# Nanobody mutants against the RabBD domain of zebrafish MyRIP

The nanobody covers a patch of helix and adjoining loops on the RabBD domain of the Rab effector MyRIP from Danio rerio. This surface combines leucine and phenylalanine side chains with polar glutamines and a cysteine-rich loop.

Target sequence: KLDLSGLSNNEAEHVLRVVQRDMQLRKKEEERLSEMKQELEEEGSRCLLLSKQQKFNEHCCIRCCSPFTFLLNPKRQCLDCHYNICKSCCSYSQSERGYICAACQKSRHLRTQSLEWFYNN

Starting nanobody sequence: EVQLLESGGGEVQPGGSLRLSCAASGSTSSVSVMSWYRQAPGKQREWVSTILSSGITLYAESVKGRFTISRDNAKNTLYLQMSSLRAEDTAVYYCARITRRRSPSPSAPLYWGQGTLVTVKP

A model of the two together, with the target as the first chain:
């Protein structure tokens, strides 16, 4: 525990706080990634069920199930999953010049974070 | 939380008619998507019909022209009027409510009833 006299006590306490903070941050990140993965699995199961309903996605956003309307809720196609999505469920990617739905955005993010986790461990 | 209870099943002759009802209790919304599914013995559950919040109705090809989905928003009740019934329509019929992904409980984006048996016999 101790290095040297009273100064080492203060230094040891500081090191312990840094280590504890790092461990807490790593645990929070692992929980966040696990929650994100679970959310995507549930969304995938729901999406599969909806995709089997003939013509559902012609009329409703695959993500939020809100109906498309010409003016207020027009449909857009996701670059990744190719389903029709509404404006509130997607973001425009300027580099790819197209829309990416919220689920595919999360999937892209999870893939990037998983690669960084893999290479750093 | 949403609870769904189907009723109206029974035995009927080929060519006959039945009307299924599904009463919903708990928090419901006009933007909810309500559907009927069915599961015959030894088969996977299959989609039958959906009614959208807009009132647009969708049907599986196997039932189109014979089944009519409708709802009564004041009673929070979903209906399936079945006519020209055939032996292959024999199944347990389930109603389902599909909730948007922003539900506080993602494990409950789909609410299912317990089912009502429809038997079409000669």
């Amino acid at each position: 525990k101790l290095d040297l006299s009273g100064l080492s006590n203060n230094e040891a306490e500081h090191v312990l706080r840094v280590v504890q903070r790092d461990m807490q941050l790593r645990k929070k990140e692992e929980e966040r990634l696990s929650e994100m993965k679970q959310e995507l699995e549930e969304e995938g199961s729901r999406c599969l069920l909806l995709s089997k309903q003939q013509k559902f996605n012609e009329h409703c956003c695959i993500r939020c199930c809100s109906p498309f309307t010409f003016l207020l809720n027009p449909k857009r196609q996701c670059l990744d999953c190719h389903y029709n999505i509404c404006k509130s469920c997607c973001s425009y990617s300027q580099s790819e010049r197209g829309y990416i739905c919220a689920a595919c955005q999360k999937s892209r993010h999870l893939r990037t974070q998983s690669l960084e986790w893999f290479y750093n461990n | 939380e949403v609870q769904l209870l189907e009723s109206g099943g029974g035995e009927v002759q080929p060519g006959g008619s039945l009307r299924l009802s599904c009463a919903a209790s708990g928090s419901t919304s006009s933007v909810s998507v309500m559907s009927w599914y069915r599961q015959a013995p030894g088969k996977q559950r299959e989609w039958v019909s959906t009614i959208l919040s807009s009132g647009i109705t969708l049907y599986a090809e196997s039932v189109k022209g014979r089944f009519t989905i409708s709802r009564d928003n004041a009673k929070n009740t979903l209906y399936l009027q079945m006519s020209s019934l055939r032996a292959e329509d024999t199944a347990v019929y389930y109603c389902a409510r599909i909730t948007r992904r922003r539900s506080p409980s993602p494990s409950a984006p789909l609410y299912w009833g317990q089912g009502t048996l429809v038997t079409v016999k000669p």

Residues are numbered sequentially along each chain, not by an antibody scheme. All structures and outcomes here come from computation, and none from experiment.

At the start, binder Tyr37 and Thr50 hydrogen-bond to target Gln53, and binder Trp47 rests against target Gln53 and Gln54. Binder Val33, Leu52 and Leu58 gather around target Phe56. Binder Tyr37 and Trp112 cover target Leu49, while binder Ile98 meets target Leu50 and Cys65. Each mutant is built on the running best, initially this design, and its mutations carry forward only if it takes over that place.

1. Threonine 99 to tyrosine, arginine 101 to tyrosine and arginine 102 to leucine alter CDR3 residues with no lasting target contact. Predicted affinity is far lower than that of the running best. The mutant has no reliable placement on the target, so contacts cannot explain the loss, though an altered CDR3 shape might.

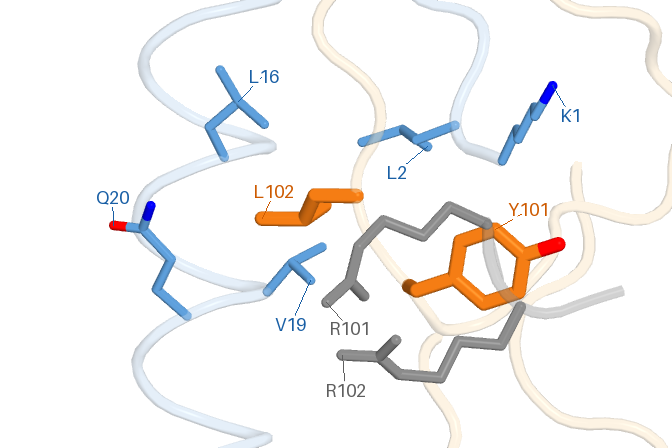
Arginine 101 to tyrosine and arginine 102 to leucine near target Leu2, Leu16 and Val19, with the old binder overlaid on the new pose (old side chains gray, new orange, target blue). These views use one predicted model apiece and draw its polar contacts as dashes; the description keeps to bonds found in a majority of the models.

2. Serine 35 to glutamine in CDR1 and proline 109 to lysine in CDR3 replace residues that only graze target Gln53 and Arg46, respectively. The result is a large predicted affinity gain, and this becomes the running best. Binder Gln35 and Trp47 now hydrogen-bond to target Gln53, while binder Lys109 stays peripheral. Binder Pro106 and Ala108 settle against target Ser88 and Arg46, respectively. Glutamine's longer reach and a repositioned CDR3 may both help, but neither mutation is tested alone.

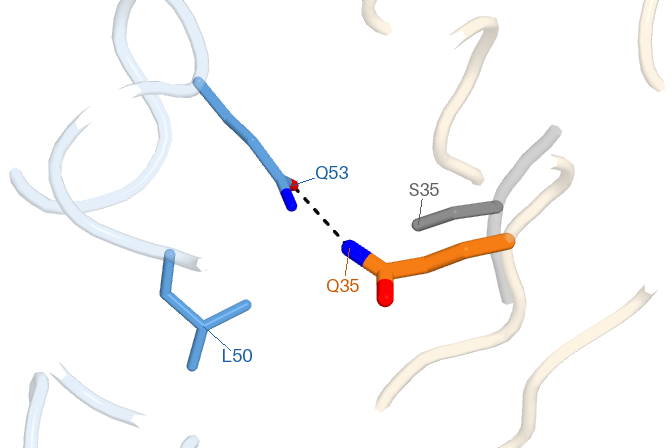
Serine 35 to glutamine, beside target Leu50 and Gln53.

3. Isoleucine 98 to leucine changes the CDR3 residue lying against target Leu50 and Cys65. Computed affinity turns out essentially unchanged, and the running best stays. Leucine keeps those contacts and reaches target Arg46, suggesting that either aliphatic shape fits.

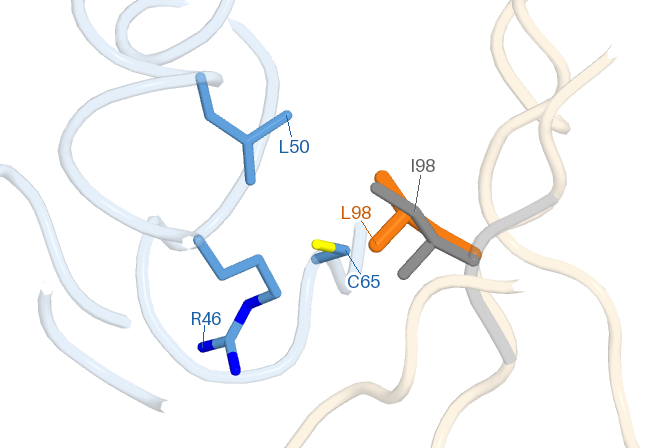
Isoleucine 98 to leucine, among target Arg46, Leu50 and Cys65.

4. Glutamine 35 to serine accompanies serine 103 to arginine and proline 106 to serine in CDR3. Beforehand, binder Gln35 bonds to target Gln53, binder Ser103 is free, and binder Pro106 lies against target Ser88 and Cys89. In the modelled complex, the mutant binds about as favorably as the running best and is not kept. Binder Arg103 forms a salt bridge with target Glu39, and binder Ser106 hydrogen-bonds to target Lys106. Target Gln53 bonds to binder Ser35 but no longer to binder Trp47, so gains and losses may cancel.

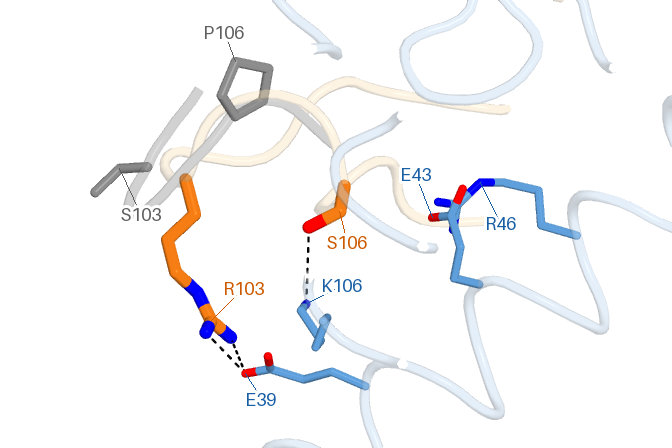
Serine 103 to arginine and proline 106 to serine near target Glu39 and Lys106, with the old binder overlaid on the new pose.

5. Glutamine 35 to serine, isoleucine 56 to threonine in CDR2 and lysine 109 to leucine change residues that respectively bond to target Gln53, cover target His59 and brush target Arg46. Affinity appears lower in the prediction, and the mutant is dropped. Binder Thr56 hardly reaches target His59, binder Leu109 has no stable partner, and binder Trp47 again loses its hydrogen bond. Reduced packing and a thinner polar network are plausible causes.

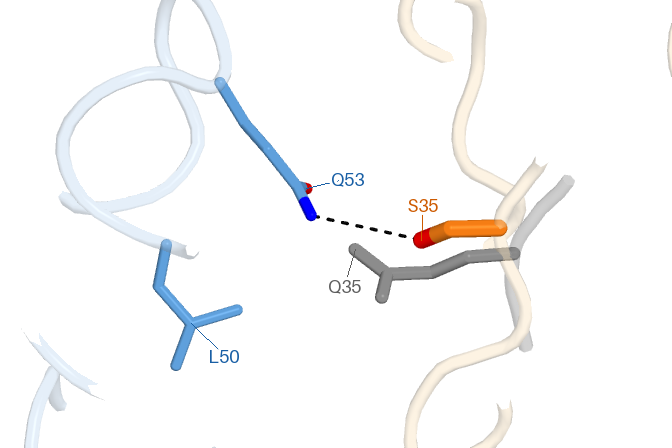
Glutamine 35 to serine, beside target Leu50 and Gln53.

6. Leucine 52 to tryptophan in CDR2 comes with alanine 108 to serine and lysine 109 to leucine. Binder Leu52 nestles against target Phe56, His59 and Cys60. Binder Ala108 touches target Cys64 and bonds through its backbone to target Arg46, which binder Lys109 brushes. A large affinity loss is predicted, and the running best stands. No dependable binding arrangement emerges. Tryptophan may crowd a snug site, but its effect is not isolated.

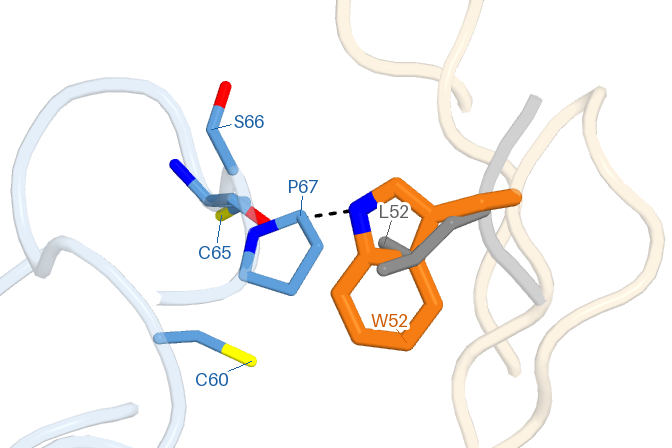
Leucine 52 to tryptophan near target Cys60, Cys65 and Pro67, with the old binder overlaid on the new pose.

7. Isoleucine 98 to leucine, against target Leu50 and Cys65, is paired with arginine 102 to proline, which lacks a steady partner. Predicted affinity turns out about the same, so neither is kept. Binder Leu98 again reaches target Arg46, and binder Pro102 stays off the target. Binder Pro106 shifts from target Ser88 to target Ala102 and Ala103, apparently an even exchange.

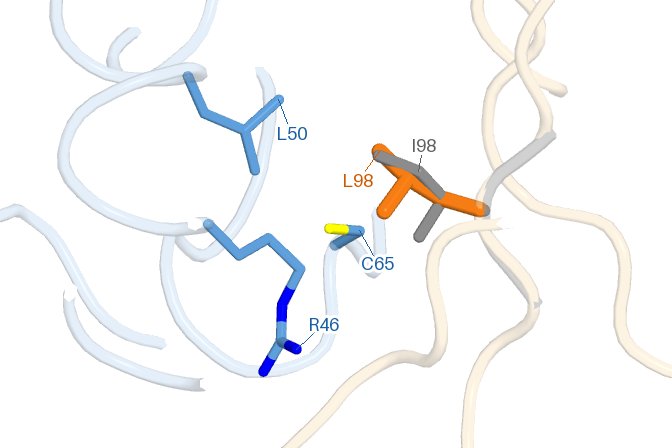
Isoleucine 98 to leucine, with target Arg46, Leu50 and Cys65.

8. Isoleucine 98 to leucine, against target Leu50 and Cys65, is paired with proline 106 to tyrosine, against target Ser88 and Cys89. The modelled mutant binds about as well as the running best, which stays. Binder Leu98 adds its contact with target Arg46, but binder Tyr106 only skims target Arg63, Cys64 and Cys89. The ring seems to find no firm seat in this version of the loop.

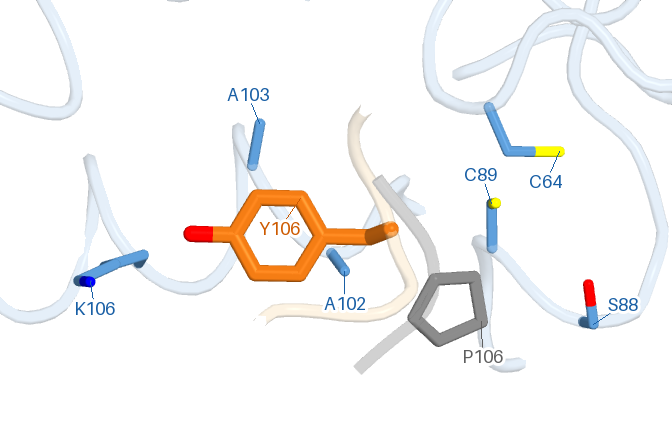
Proline 106 to tyrosine, near target Cys64, Ser88 and Cys89.

9. Serine 32 to leucine and glutamine 35 to tyrosine in CDR1 join arginine 100 to tyrosine in CDR3. The old residues respectively touch target Cys65, bond to target Gln53, and graze target Cys64 and Ser66. Expected affinity is far lower, and the mutant is discarded. Its position on the target is uncertain. Tyrosine may be too bulky beside target Gln53, although losing the arginine could also matter.

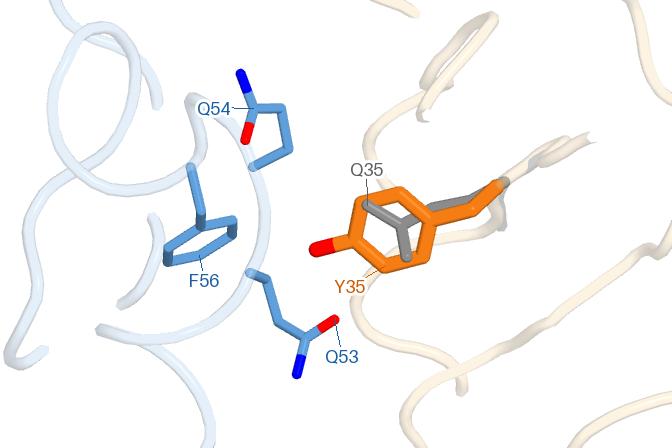
Glutamine 35 to tyrosine near target Gln53, Gln54 and Phe56, with the old binder overlaid on the new pose.

10. Serine 32 to leucine, glutamine 35 to serine and isoleucine 56 to threonine alter partners of target Cys65, Gln53 and His59, respectively. They bring a slight predicted loss and are not retained. Binder Leu32 and Ser35 keep their partners, but contact with target His59 fades and binder Trp47 loses its hydrogen bond. The resemblance to mutant 5 points toward their shared mutations, without separating them.

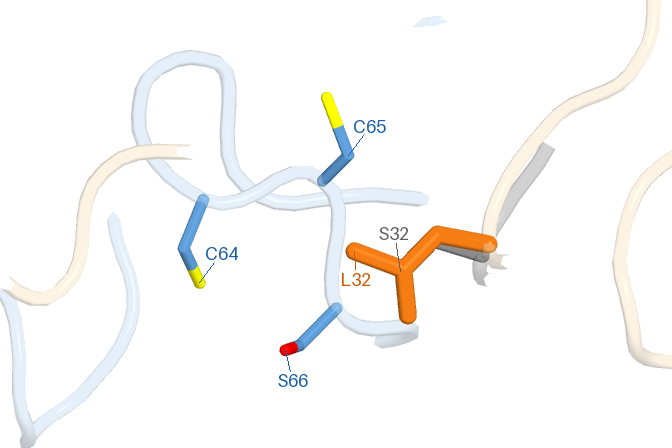
Serine 32 to leucine, beside target Cys64, Cys65 and Ser66.

11. Isoleucine 98 to leucine, arginine 102 to proline and serine 105 to proline all fall in CDR3. Of the old residues, only the isoleucine steadily contacts the target, at Leu50 and Cys65. Computed affinity turns out slightly higher, making this the running best. Binder Leu98 reaches target Arg46, and binder Pro105 rests on target Ala102. Only that proline distinguishes this from mutant 7, so it probably supplies the edge, through packing or by stiffening the loop.

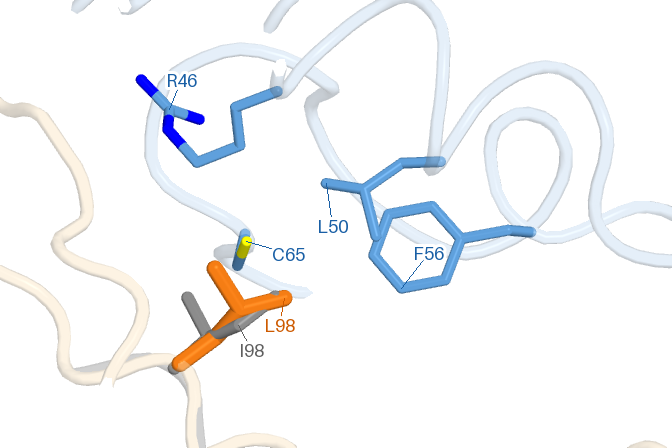
Isoleucine 98 to leucine, among target Arg46, Leu50, Phe56 and Cys65.

12. Serine 29 to phenylalanine changes a CDR1 residue with no persistent target contact. In the modelled complex, the mutant binds about as favorably as the running best and is set aside. The ring also finds no partner, which likely explains the indifference.

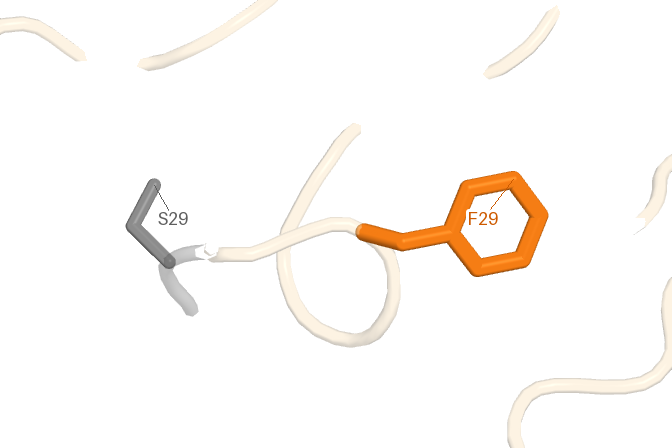
Serine 29 to phenylalanine, with the old binder overlaid on the new pose and no target residue close enough to draw.

13. Leucine 98 to isoleucine, proline 102 to arginine and proline 106 to serine come together. Binder Leu98 touches target Arg46, Leu50 and Cys65, binder Pro102 is free, and binder Pro106 meets target Cys64, Ser88 and Cys89. Predicted affinity seems much the same, and the running best stays. Binder Ile98 and Ser106 cover less of the target, and binder Pro105 leaves target Ala102. A new hydrogen bond from binder Ser107 to target Glu43 may help compensate.

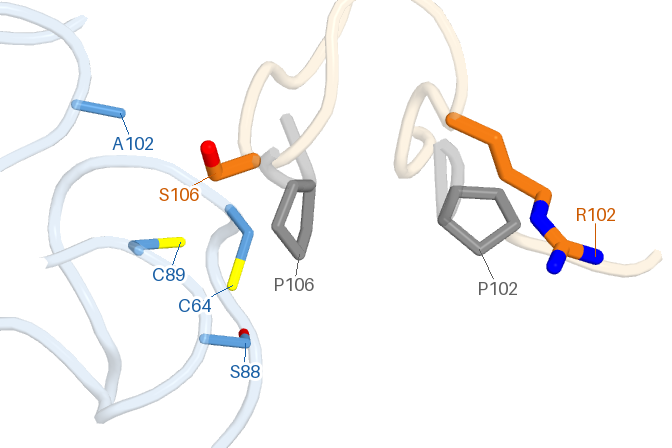
Proline 106 to serine and proline 102 to arginine, with target Cys64, Ser88, Cys89 and Ala102.

14. Tyrosine 59 to threonine in CDR2 accompanies arginine 100 to leucine. The tyrosine's backbone hydrogen-bonds to target Gln54, and the arginine bonds to target Ser66. The pair gives a large predicted loss and is dropped. No trustworthy complex is available to show why, but leucine cannot replace arginine's side-chain hydrogen bonding.

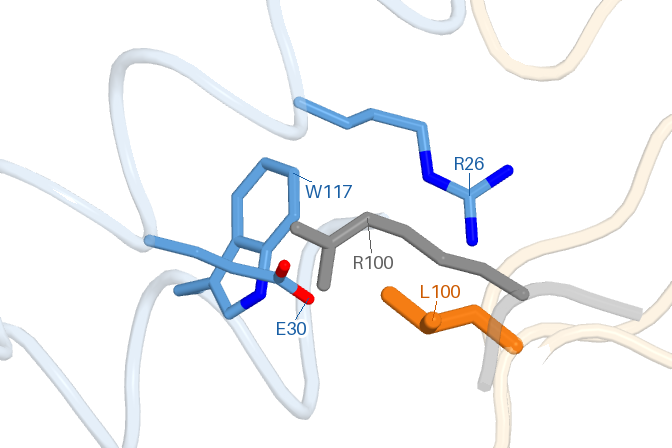
Arginine 100 to leucine near target Arg26, Glu30 and Trp117, with the old binder overlaid on the new pose.

15. Tyrosine 59 to serine changes only the residue whose backbone bonds to target Gln54. Computed affinity turns out about level, leaving the running best in place. The serine makes no lasting contact, so that bond looks dispensable. This casts suspicion on the loss of binder Arg100 in mutant 14, although serine and threonine need not behave alike.

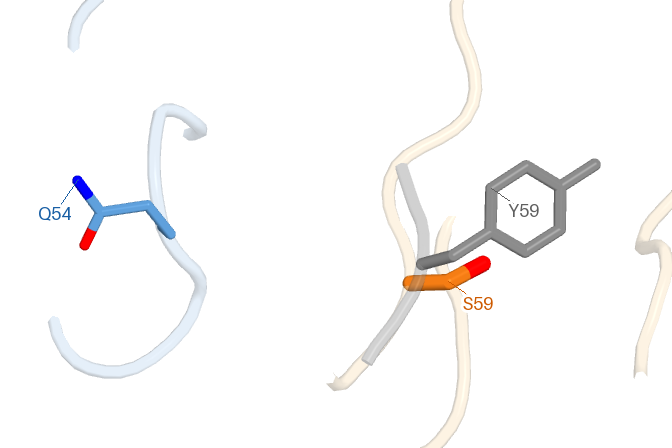
Tyrosine 59 to serine, beside target Gln54.

16. Proline 106 to tyrosine replaces a residue lying against target Cys64, Ser88 and Cys89. The modelled mutant binds slightly more favorably and becomes the running best. Binder Tyr106 rests on target Ser88 and binder Ser107 bonds to target Glu43, while binder Pro105 leaves target Ala102. Mutant 8 gains nothing with the same tyrosine but lacks binder Pro102 and Pro105, which may help position the ring.

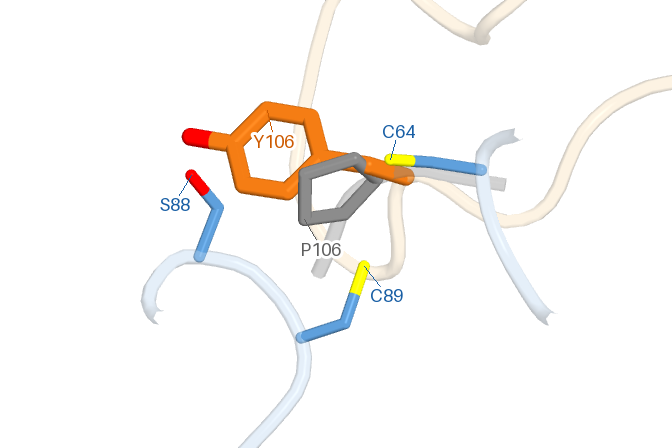
Proline 106 to tyrosine, with target Cys64, Ser88 and Cys89.

17. Threonine 50 to leucine changes a CDR2 residue that hydrogen-bonds to target Gln53 and touches target Phe56. Predicted affinity is lower, and the mutation is not kept. Leucine makes only glancing contact with both. Binder Trp47 loses its hydrogen bond, and binder Leu52 and Leu58 leave target Phe56, although binder Val33 moves in. The larger, nonpolar side chain probably disrupts both the polar network and the neighboring packing.

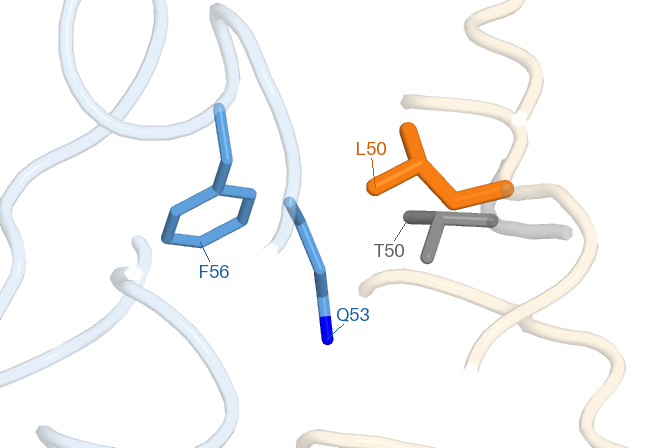
Threonine 50 to leucine, beside target Gln53 and Phe56.

The overall best is mutant 16, which is predicted to bind far better than the start, with moderate confidence in its interface. It carries serine 35 to glutamine, isoleucine 98 to leucine, arginine 102 to proline, serine 105 to proline, proline 106 to tyrosine and proline 109 to lysine.

Final nanobody sequence: EVQLLESGGGEVQPGGSLRLSCAASGSTSSVSVMQWYRQAPGKQREWVSTILSSGITLYAESVKGRFTISRDNAKNTLYLQMSSLRAEDTAVYYCARLTRRPSPPYSAKLYWGQGTLVTVKP

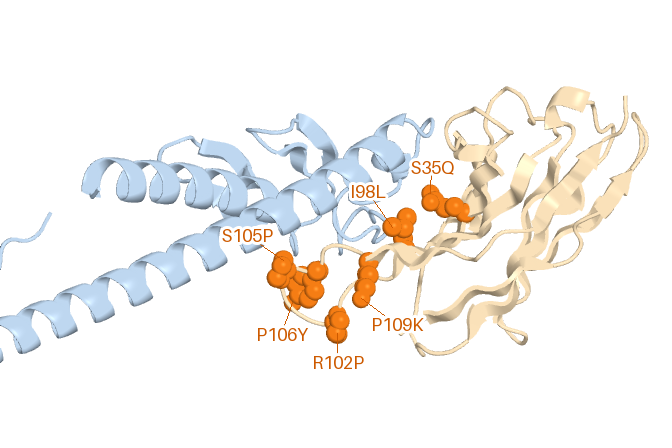
The whole final complex, with the target pale blue, the binder pale orange and side chains that differ from the start as orange spheres.

The predictions favor a binder that surrounds target Gln53 with hydrogen-bonding partners, here binder Gln35, Tyr37, Trp47 and Thr50. Beside these, they favor aliphatic side chains at binder positions 52, 56 and 58 over target Phe56 and His59, and either leucine or isoleucine at binder position 98 against target Leu50 and Cys65. The favored CDR3 keeps Arg100 bonding to target Ser66 and Ser88, and the small Ala108 close against the target's cysteine-rich loop. Binder Pro105 and Tyr106 add slight predicted gains that may depend on the surrounding loop.

The predictions argue most directly against leucine at binder position 50. Large aromatics at binder positions 35 and 52, replacement of binder Arg100, and bulky hydrophobic residues flanking it also look risky, though that evidence comes only from combined mutations.